# Reading a nanobody interface on a bacterial methyltransferase DNA-binding domain

The target is a bacterial protein annotated as containing the DNA-binding domain of a methylated-DNA-[protein]-cysteine S-methyltransferase. The sequence here may be just one domain of it.

Target sequence: MELTVEKKLKIDEIVVSIKWGEITQFGDIAEMVWGKRYCGSVVGKYLFSQRGREDYPWWRVVNRDNHPVASIEALSRLENEGHKMRNGRIVKEK

The binder is a 113-residue nanobody (VHH), numbered sequentially rather than by an antibody scheme.

Starting sequence: EVQLVESGGGVVQPGGSLRLSCVASRIDFSKSSFAWYRQTPGNQRDWLATIFRSELIFYADSVKGRFTVSRDNAKNTVYLQMNSLRPEDTALYYCRDYSWSYWGQGTLVTVSS

Predicted complex (target, then binder):
């Protein structure tokens, strides 16, 4: 799946809107950008390439099982934001 | 648990308007993002619109310009204003909380002449 400049800008707009303590799934972003969820892996690859970007909360995007990008950094950042983790996935608070 | 209750569905003629409501409870509404979907029998749910807690909004191409999503944090309610309705808009309409993927029971919209 090709990422045009227009699609990248849409992904960026969504990602920068994800606030502290919030998460979004790759499939949800793909749905907003392409109308269908299949392109979630394309979103994931793009966000991985953006990890050094300032003020860009790539770590707040997780897969459909609420697992963060496979990265100690992502897990650490999410825990610092108050998320509870079980078996490497974010769990809902009671 | 989070509860989402959709309402405002009904029967309307083509070209008509309806406003759907989704009342959320047991959630920090002001810190949540929501979406509207619709479903016809035998099909997957189609995404229509998303409203983030920042109030950034995205629409599916099929409804852009006709549907408007909004939120009222004081009433814990998300709205979908549907204008210029067409028979193909007939569906069961759902709201969804993004954080935990909770869904409501849906509200039926029928557009028929």
């Amino acid at each position: 799946m090709e990422l045009t400049v227009e699609k990248k800008l849409k992904i960026d707009e969504i990602v920068v809107s994800i606030k502290w303590g919030e998460i979004t799934q790759f499939g949800d972003i793909a749905e907003m950008v392409w109308g269908k969820r299949y392109c979630g892996s394309v979103v994931g690859k793009y966000l991985f390439s953006q990890r050094g970007r300032e003020d860009y909360p790539w770590w707040r995007v997780v897969n459909r099982d609420n697992h963060p990008v496979a990265s100690i950094e992502a897990l650490s950042r999410l825990e610092n934001e108050g998320h509870k983790m079980r078996n490497g996935r974010i769990v809902k608070e009671k | 648990e989070v509860q989402l209750v959709e309402s405002g569905g009904g029967v309307v003629q083509p070209g008509g308007s309806l406003r759907l409501s989704c009342v959320a409870s047991r959630i920090d509404f002001s810190k949540s993002s929501f979406a509207w979907y619709r479903q016809t029998p035998g099909n997957q749910r189609d995404w229509l619109a998303t409203i983030f807690r920042s109030e950034l909004i995205f629409y599916a191409d099929s409804v852009k310009g006709r549907f408007t999503v909004s939120r009222d944090n004081a009433k814990n309610t998300v709205y979908l204003q549907m204008n210029s309705l067409r028979p193909e808009d007939t569906a069961l309409y759902y709201c969804r909380d993004y954080s935990w993927s909770y869904w409501g029971q849906g509200t039926l919209v029928t557009v028929s002449s």

The site combines a helical face, where the target's hydrophobic I14 and M32 sit among charged residues, with loops carrying K19, E22 and K92. The nanobody meets it with framework residues as well as its CDRs.

All structures and binding effects here are inferred by computation, not observed in experiments. Each round modifies the parent sequence, meaning the best design so far, and is compared with it.

## Round 1: F52D and Y102V

The binder's F52, in CDR2, packs against the target's I14 and M32, while Y102, in CDR3, rests on the target's K92. Making both substitutions decreases predicted affinity, and the parent stays.

No reliable pose emerges, so there are no new contacts to read. A carboxylate beside a hydrophobic patch is plausibly costly, but the loss of the tyrosine could also contribute.

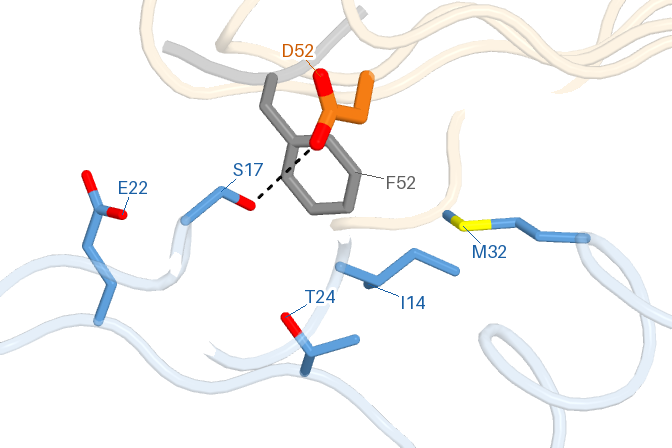
F52D near target I14 and M32, with the old side chain in gray, the new one in orange and target residues in blue. Only one of the repeated predictions is pictured each time, with dashes for its possible hydrogen bonds; some don't hold up in repeat predictions, and the text doesn't count them.

## Round 2: Y98L

In CDR3, Y98 lies against the target's D28 and M32. With leucine there, the modelled interaction gets stronger, and Y98L joins the parent sequence.

L98 only grazes D28, but the neighboring binder residue S99 gains a hydrogen bond to the backbone of target I23. Removing the ring may let the loop settle more comfortably.

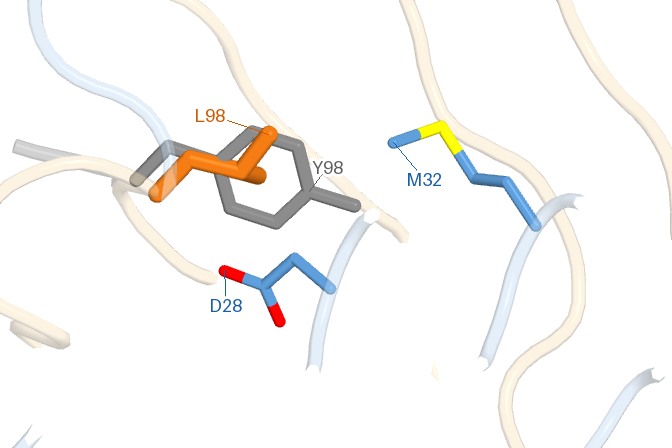
Y98L with target D28 and M32.

## Round 3: F52S and W100L

F52 covers the target's I14 and M32, and CDR3's W100 packs along the target's I90, V91 and K92. This pair of substitutions is predicted to destabilize the complex greatly and is dropped.

The binder has no dependable placement. Aromatic surface disappears from both CDRs at once, so neither substitution can be blamed individually.

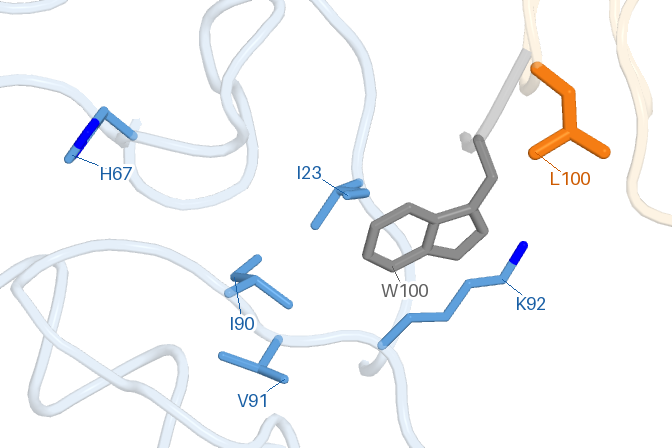
W100L with target I23, I90, V91 and K92.

## Round 4: W100A

Here only W100 changes, exchanging the indole that lies on target I90, V91 and K92 for a methyl group. Predicted affinity decreases sharply, leaving the parent unchanged.

Again the pose is uncertain. Since this is a single substitution, it suggests that a large side chain at position 100 helps anchor CDR3.

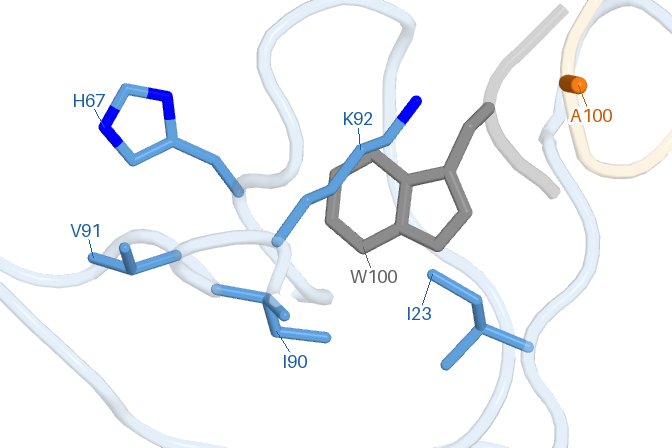
W100A with target I23, I90, V91 and K92.

## Round 5: F58V

CDR2's F58 spans the target's K10, E13, I14 and M32. Valine brings a large increase in predicted affinity and is carried forward.

V58 keeps K10 and M32. Meanwhile the binder's L56 reaches target I14, and its S54 meets target S17. The phenyl ring may have been holding the rest of CDR2 off the helix, so a smaller residue improves its neighbors' fit.

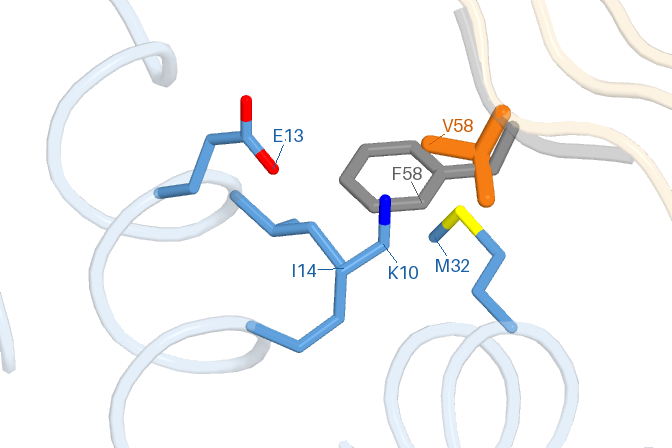
F58V with target K10, E13, I14 and M32.

## Round 6: R53S

R53, in CDR2, packs against the target's K19 and E22 and hydrogen bonds to the backbone of target W20. The switch to serine is predicted to stabilize the complex, so it enters the parent sequence.

S53 hydrogen bonds to E22 and, through its backbone, to K19, although the binder's S33 loses its own bond to E22. A short polar residue may satisfy E22 without placing a long, positive side chain beside K19.

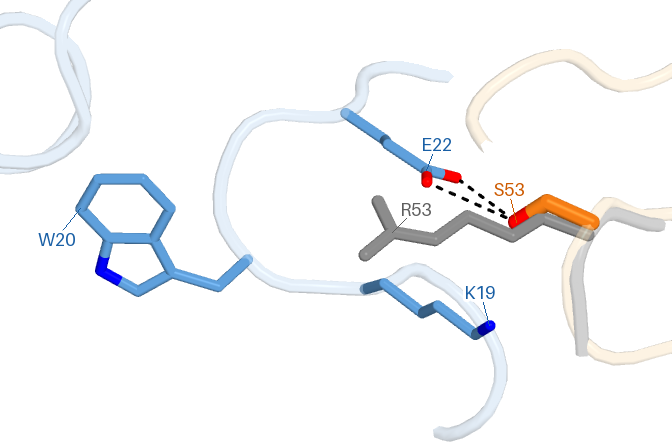
R53S with target K19, W20 and E22.

## Round 7: L56P

CDR2's L56 now sits against the target's E13, I14 and S17. The modelled interaction gets much weaker with proline, and leucine stays.

P56 retains only S17. The binder's F52 picks up S17, while its S54 trades packing on S17 for a bond to that residue's backbone and contact with target K19. These shifts apparently cannot replace the leucine's packing, and proline may also strain the loop.

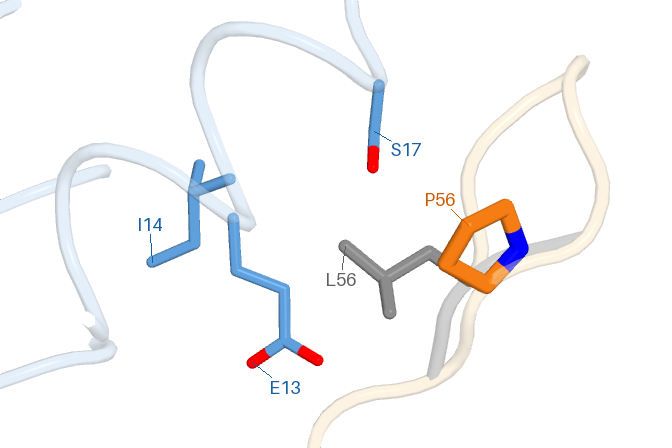
L56P with target E13, I14 and S17.

## Round 8: L56T

The same leucine, on target E13, I14 and S17, becomes threonine. Predicted affinity decreases, and the substitution is not kept.

T56 also touches only S17. Threonine lacks proline's ring constraint, so the shared problem is probably lost reach toward E13 and the hydrophobic I14.

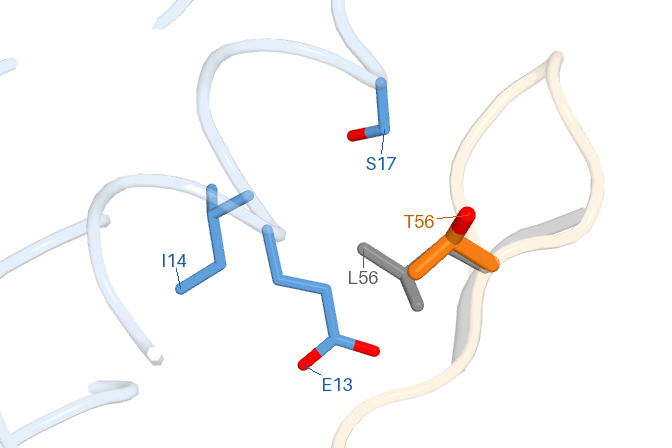
L56T with target E13, I14 and S17.

## Round 9: S99Y and W100F

In the current parent, the backbone of S99 hydrogen bonds to target N66, and W100 packs on target N66, I90, V91 and K92. Together these CDR3 substitutions strengthen the modelled interaction, and both are adopted.

Y99 packs against target I23 and K92 and makes a backbone hydrogen bond to K92. F100 moves along to target E93 and K94. The two rings seem to share out the loop surface, though this round cannot separate their contributions.

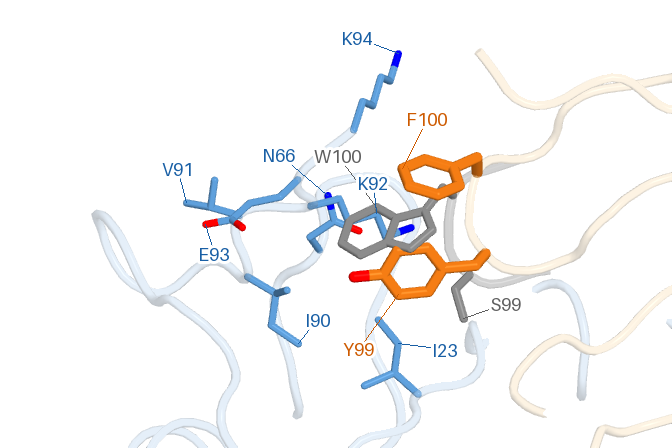
S99Y and W100F with target I23, N66, I90, V91, K92, E93 and K94.

## Round 10: Y99W

Y99 lies against target I23 and K92, with its backbone bonded to K92. Enlarging it to tryptophan is predicted to destabilize the complex, so tyrosine remains.

W99 preserves those contacts and adds target N66 and I90, while the binder's L98 meets target D28. The contacts do not explain the loss, a reminder that touching more of the target need not help.

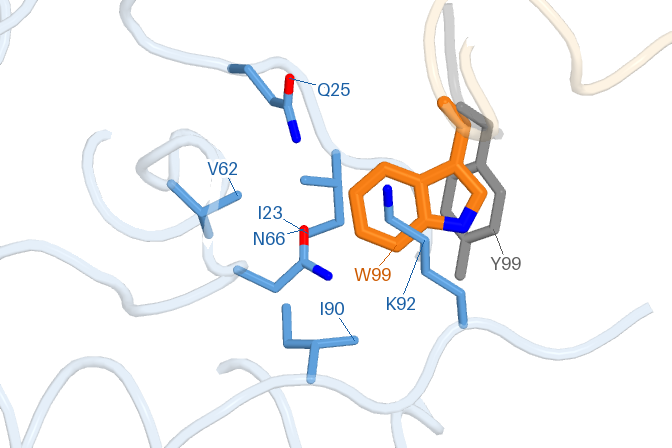
Y99W with target I23, N66, I90 and K92.

## Round 11: S53G

S53 hydrogen bonds to the target's E22. With glycine, predicted affinity decreases, and the parent keeps serine.

G53 scarcely reaches target K19 or E22, and the binder's F100 loses target E93. The benefit of R53S therefore probably involves the hydroxyl as well as the smaller size, although glycine could also loosen the loop.

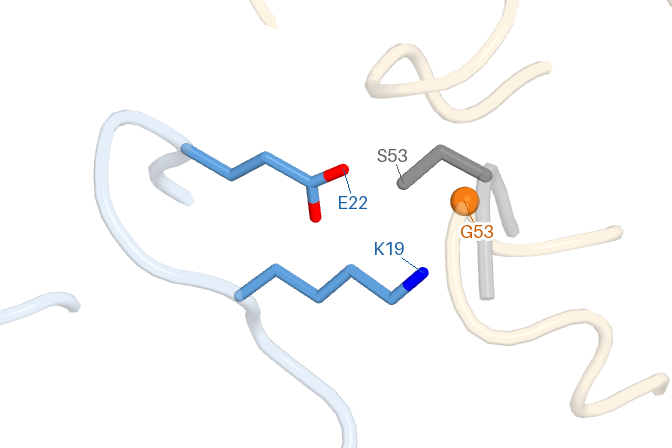
S53G with target K19 and E22.

## Round 12: K31Q

K31, in CDR1, only brushes the target's E22. Glutamine leaves predicted affinity essentially unchanged and is not adopted.

Q31 is just as marginal a contact. The lysine's charge appears to contribute little, despite the nearby glutamate.

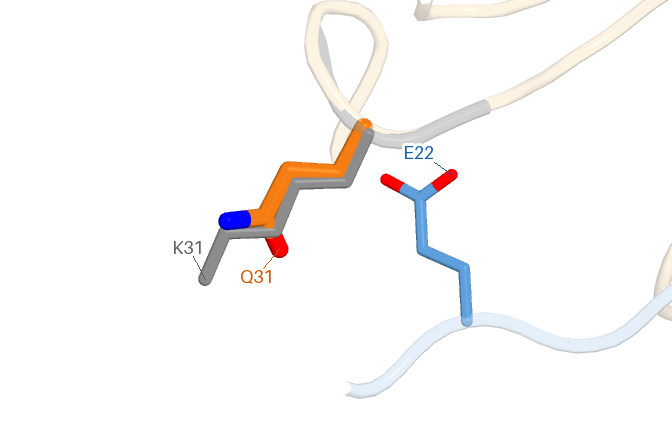
K31Q with target E22.

## Round 13: Y99S

This reverts Y99, which packs on target I23 and K92, while keeping F100. The modelled interaction gets weaker, so the parent stands.

S99 still touches I23, but its backbone bonds to target N66 instead of K92. The binder's F100 leaves target E93 and picks up I90 and V91. Tyrosine thus outperforms serine in this background, perhaps partly by positioning its neighbor.

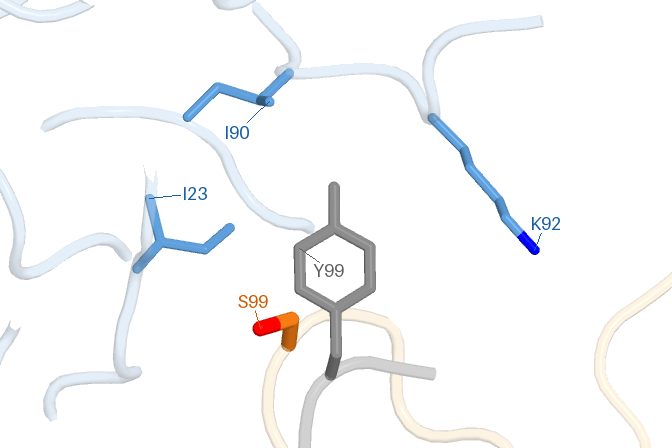
Y99S with target I23, I90 and K92.

## Round 14: L56H and Y99W

L56 contacts target E13, I14 and S17, and Y99 contacts target I23 and K92. Predicted affinity decreases steeply with this pair, and neither is retained.

H56 loses I14. W99 adds target I90 but lacks the backbone bond to K92, and F100 loses target E93. New contacts from the binder's V2 and S54, to target K94 and K19 respectively, do not compensate. Y99W alone was less damaging, so histidine probably adds a penalty.

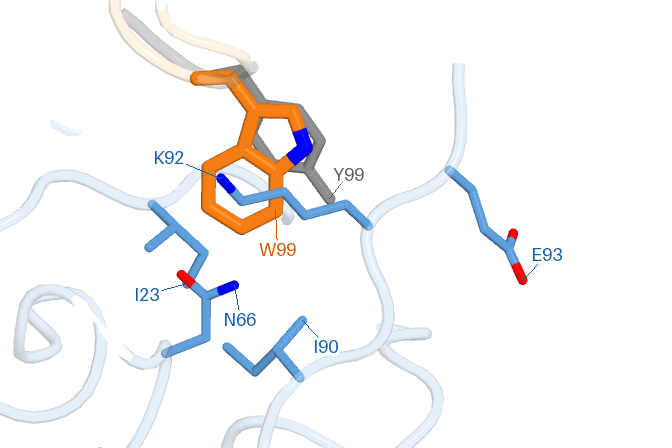
Y99W with target I23, I90, K92 and E93.

## Round 15: Y99L

Leucine replaces the ring that Y99 lays against target I23 and K92. The substitution is predicted to destabilize the complex and is set aside.

L99 keeps both contacts and the backbone bond to K92, and the binder's L98 gains target D28. Nothing in that pattern accounts for the decline, but hydrophobicity alone seems insufficient here.

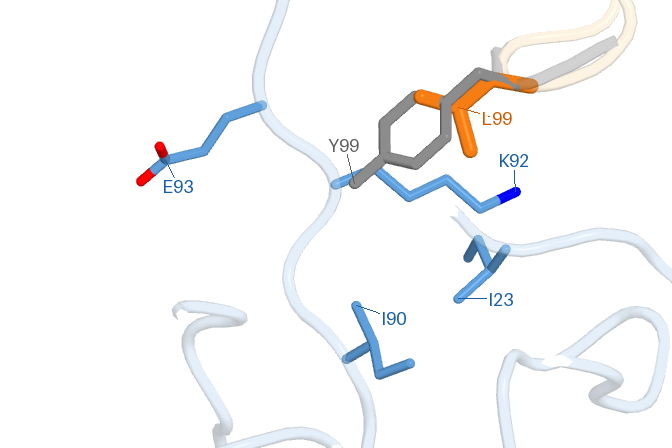
Y99L with target I23, I90, K92 and E93.

## Round 16: F100W and Y102F

F100 packs on target E93 and K94, while Y102 hydrogen bonds to K94. After both substitutions, the modelled interaction is about as strong as before, and the parent is retained.

W100 lies on target K92 and E93, and F102 has no persistent contact. Either ring may serve at position 100 and the Y102 bond may be dispensable, but opposing effects could also be cancelling.

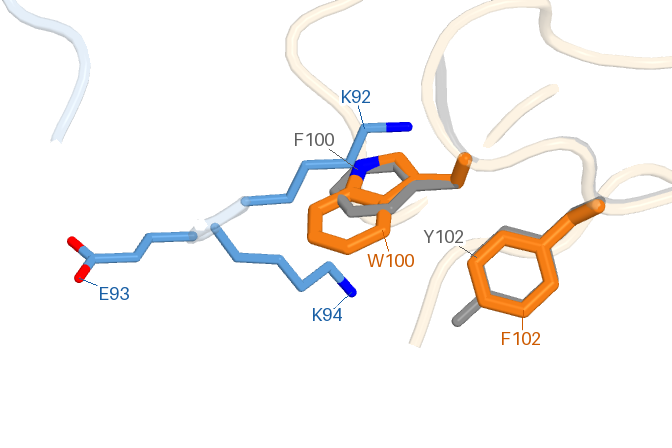
F100W and Y102F with target K92, E93 and K94.

## Round 17: R96H

CDR3's R96 forms a salt bridge with target D28, while also sitting near the like-charged target R37. Histidine decreases predicted affinity, so arginine stays.

H96 makes no lasting contact. Being shorter and mostly neutral, it cannot reproduce the salt bridge, which seems to be worth more than any repulsion from R37.

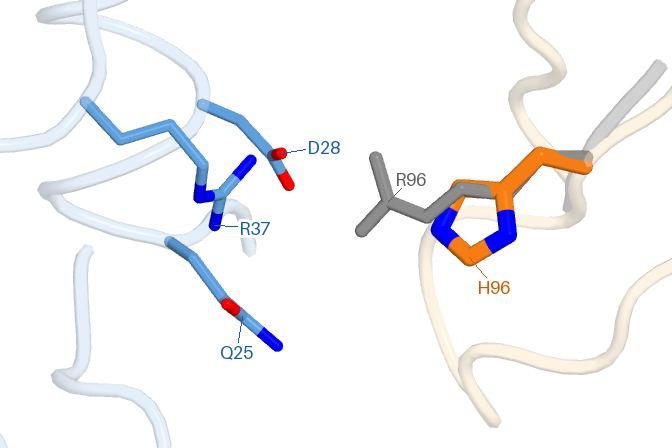
R96H with target Q25, D28 and R37.

## Round 18: Y99E

Y99, on target I23 and K92, now becomes a negatively charged glutamate. Predicted affinity holds roughly level, and tyrosine remains in the parent.

E99 packs on I23, hydrogen bonds to its backbone and makes a backbone bond to target N66, but approaches the like-charged target E22. The binder's V2 gains target K92, L98 gains D28, and F100 swaps E93 for I90. This alternative arrangement may offset the lost ring.

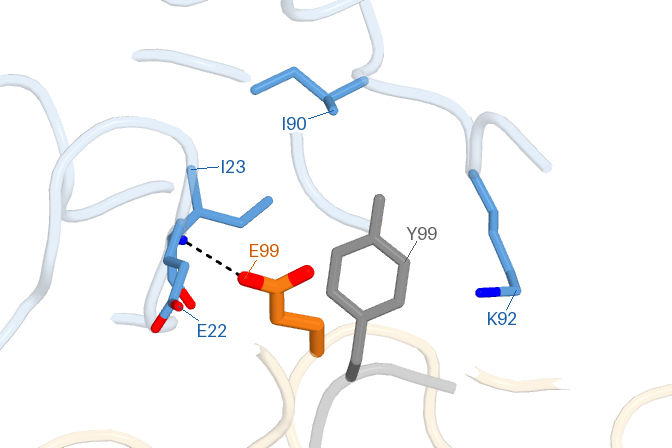
Y99E with target E22, I23, I90 and K92.

## Round 19: K31Q and Y99M

K31 is at the fringe of target E22, and Y99 packs on target I23 and K92. The combination weakens the modelled interaction and is not carried forward.

Q31 remains peripheral. M99 keeps I23 but loses K92, bonding through its backbone to target N66, and F100 loses target E93. Since K31Q alone was neutral, methionine is the likelier cause.

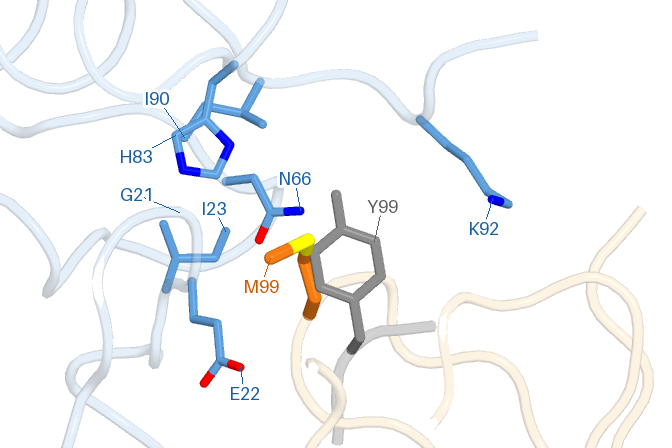
Y99M with target E22, I23, N66, I90 and K92.

## The resulting design

The best design is the parent established in round 9, carrying R53S, F58V, Y98L, S99Y and W100F. Its predicted affinity is far higher than the starting design's, and its interface is modelled with confidence.

Final sequence: EVQLVESGGGVVQPGGSLRLSCVASRIDFSKSSFAWYRQTPGNQRDWLATIFSSELIVYADSVKGRFTVSRDNAKNTVYLQMNSLRPEDTALYYCRDLYFSYWGQGTLVTVSS

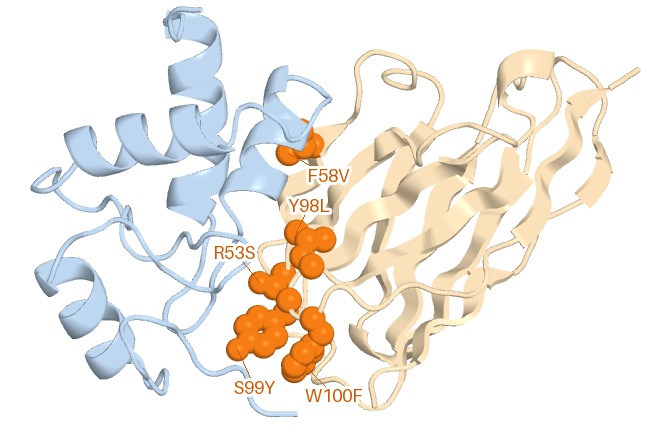
The final complex, with the target in pale blue, the binder in pale orange and side chains that differ from the start as orange spheres.

## What this target wants from a binder

On the helical face, the predictions favor well-fitted hydrophobic side chains. The binder's F52 and L56 cover target I14, while W47, T50, F52 and V58 gather around target M32. Leucine beats proline and threonine at 56, and smaller residues beat the original aromatics at 58 and 98. F52 looks worth keeping, although it was only changed alongside other substitutions. The framework's Y37 and W47 engage target E31 but were never varied.

The favored polar contacts are specific: serine at binder position 53 to hydrogen bond with target E22, and arginine at 96 to pair with target D28.

Along the target's I23 and K92 to K94, the predictions favor tyrosine at binder position 99 and an aromatic ring at 100. Glutamate is a comparable alternative at 99, whereas serine, leucine, tryptophan and probably methionine fall short.

The changes to avoid, on these predictions, are losing the I14 contact at 56, stripping 53 to glycine or 100 to alanine, and giving up the salt bridge at 96. Extra bulk or extra contact is no guarantee of a stronger modelled interaction.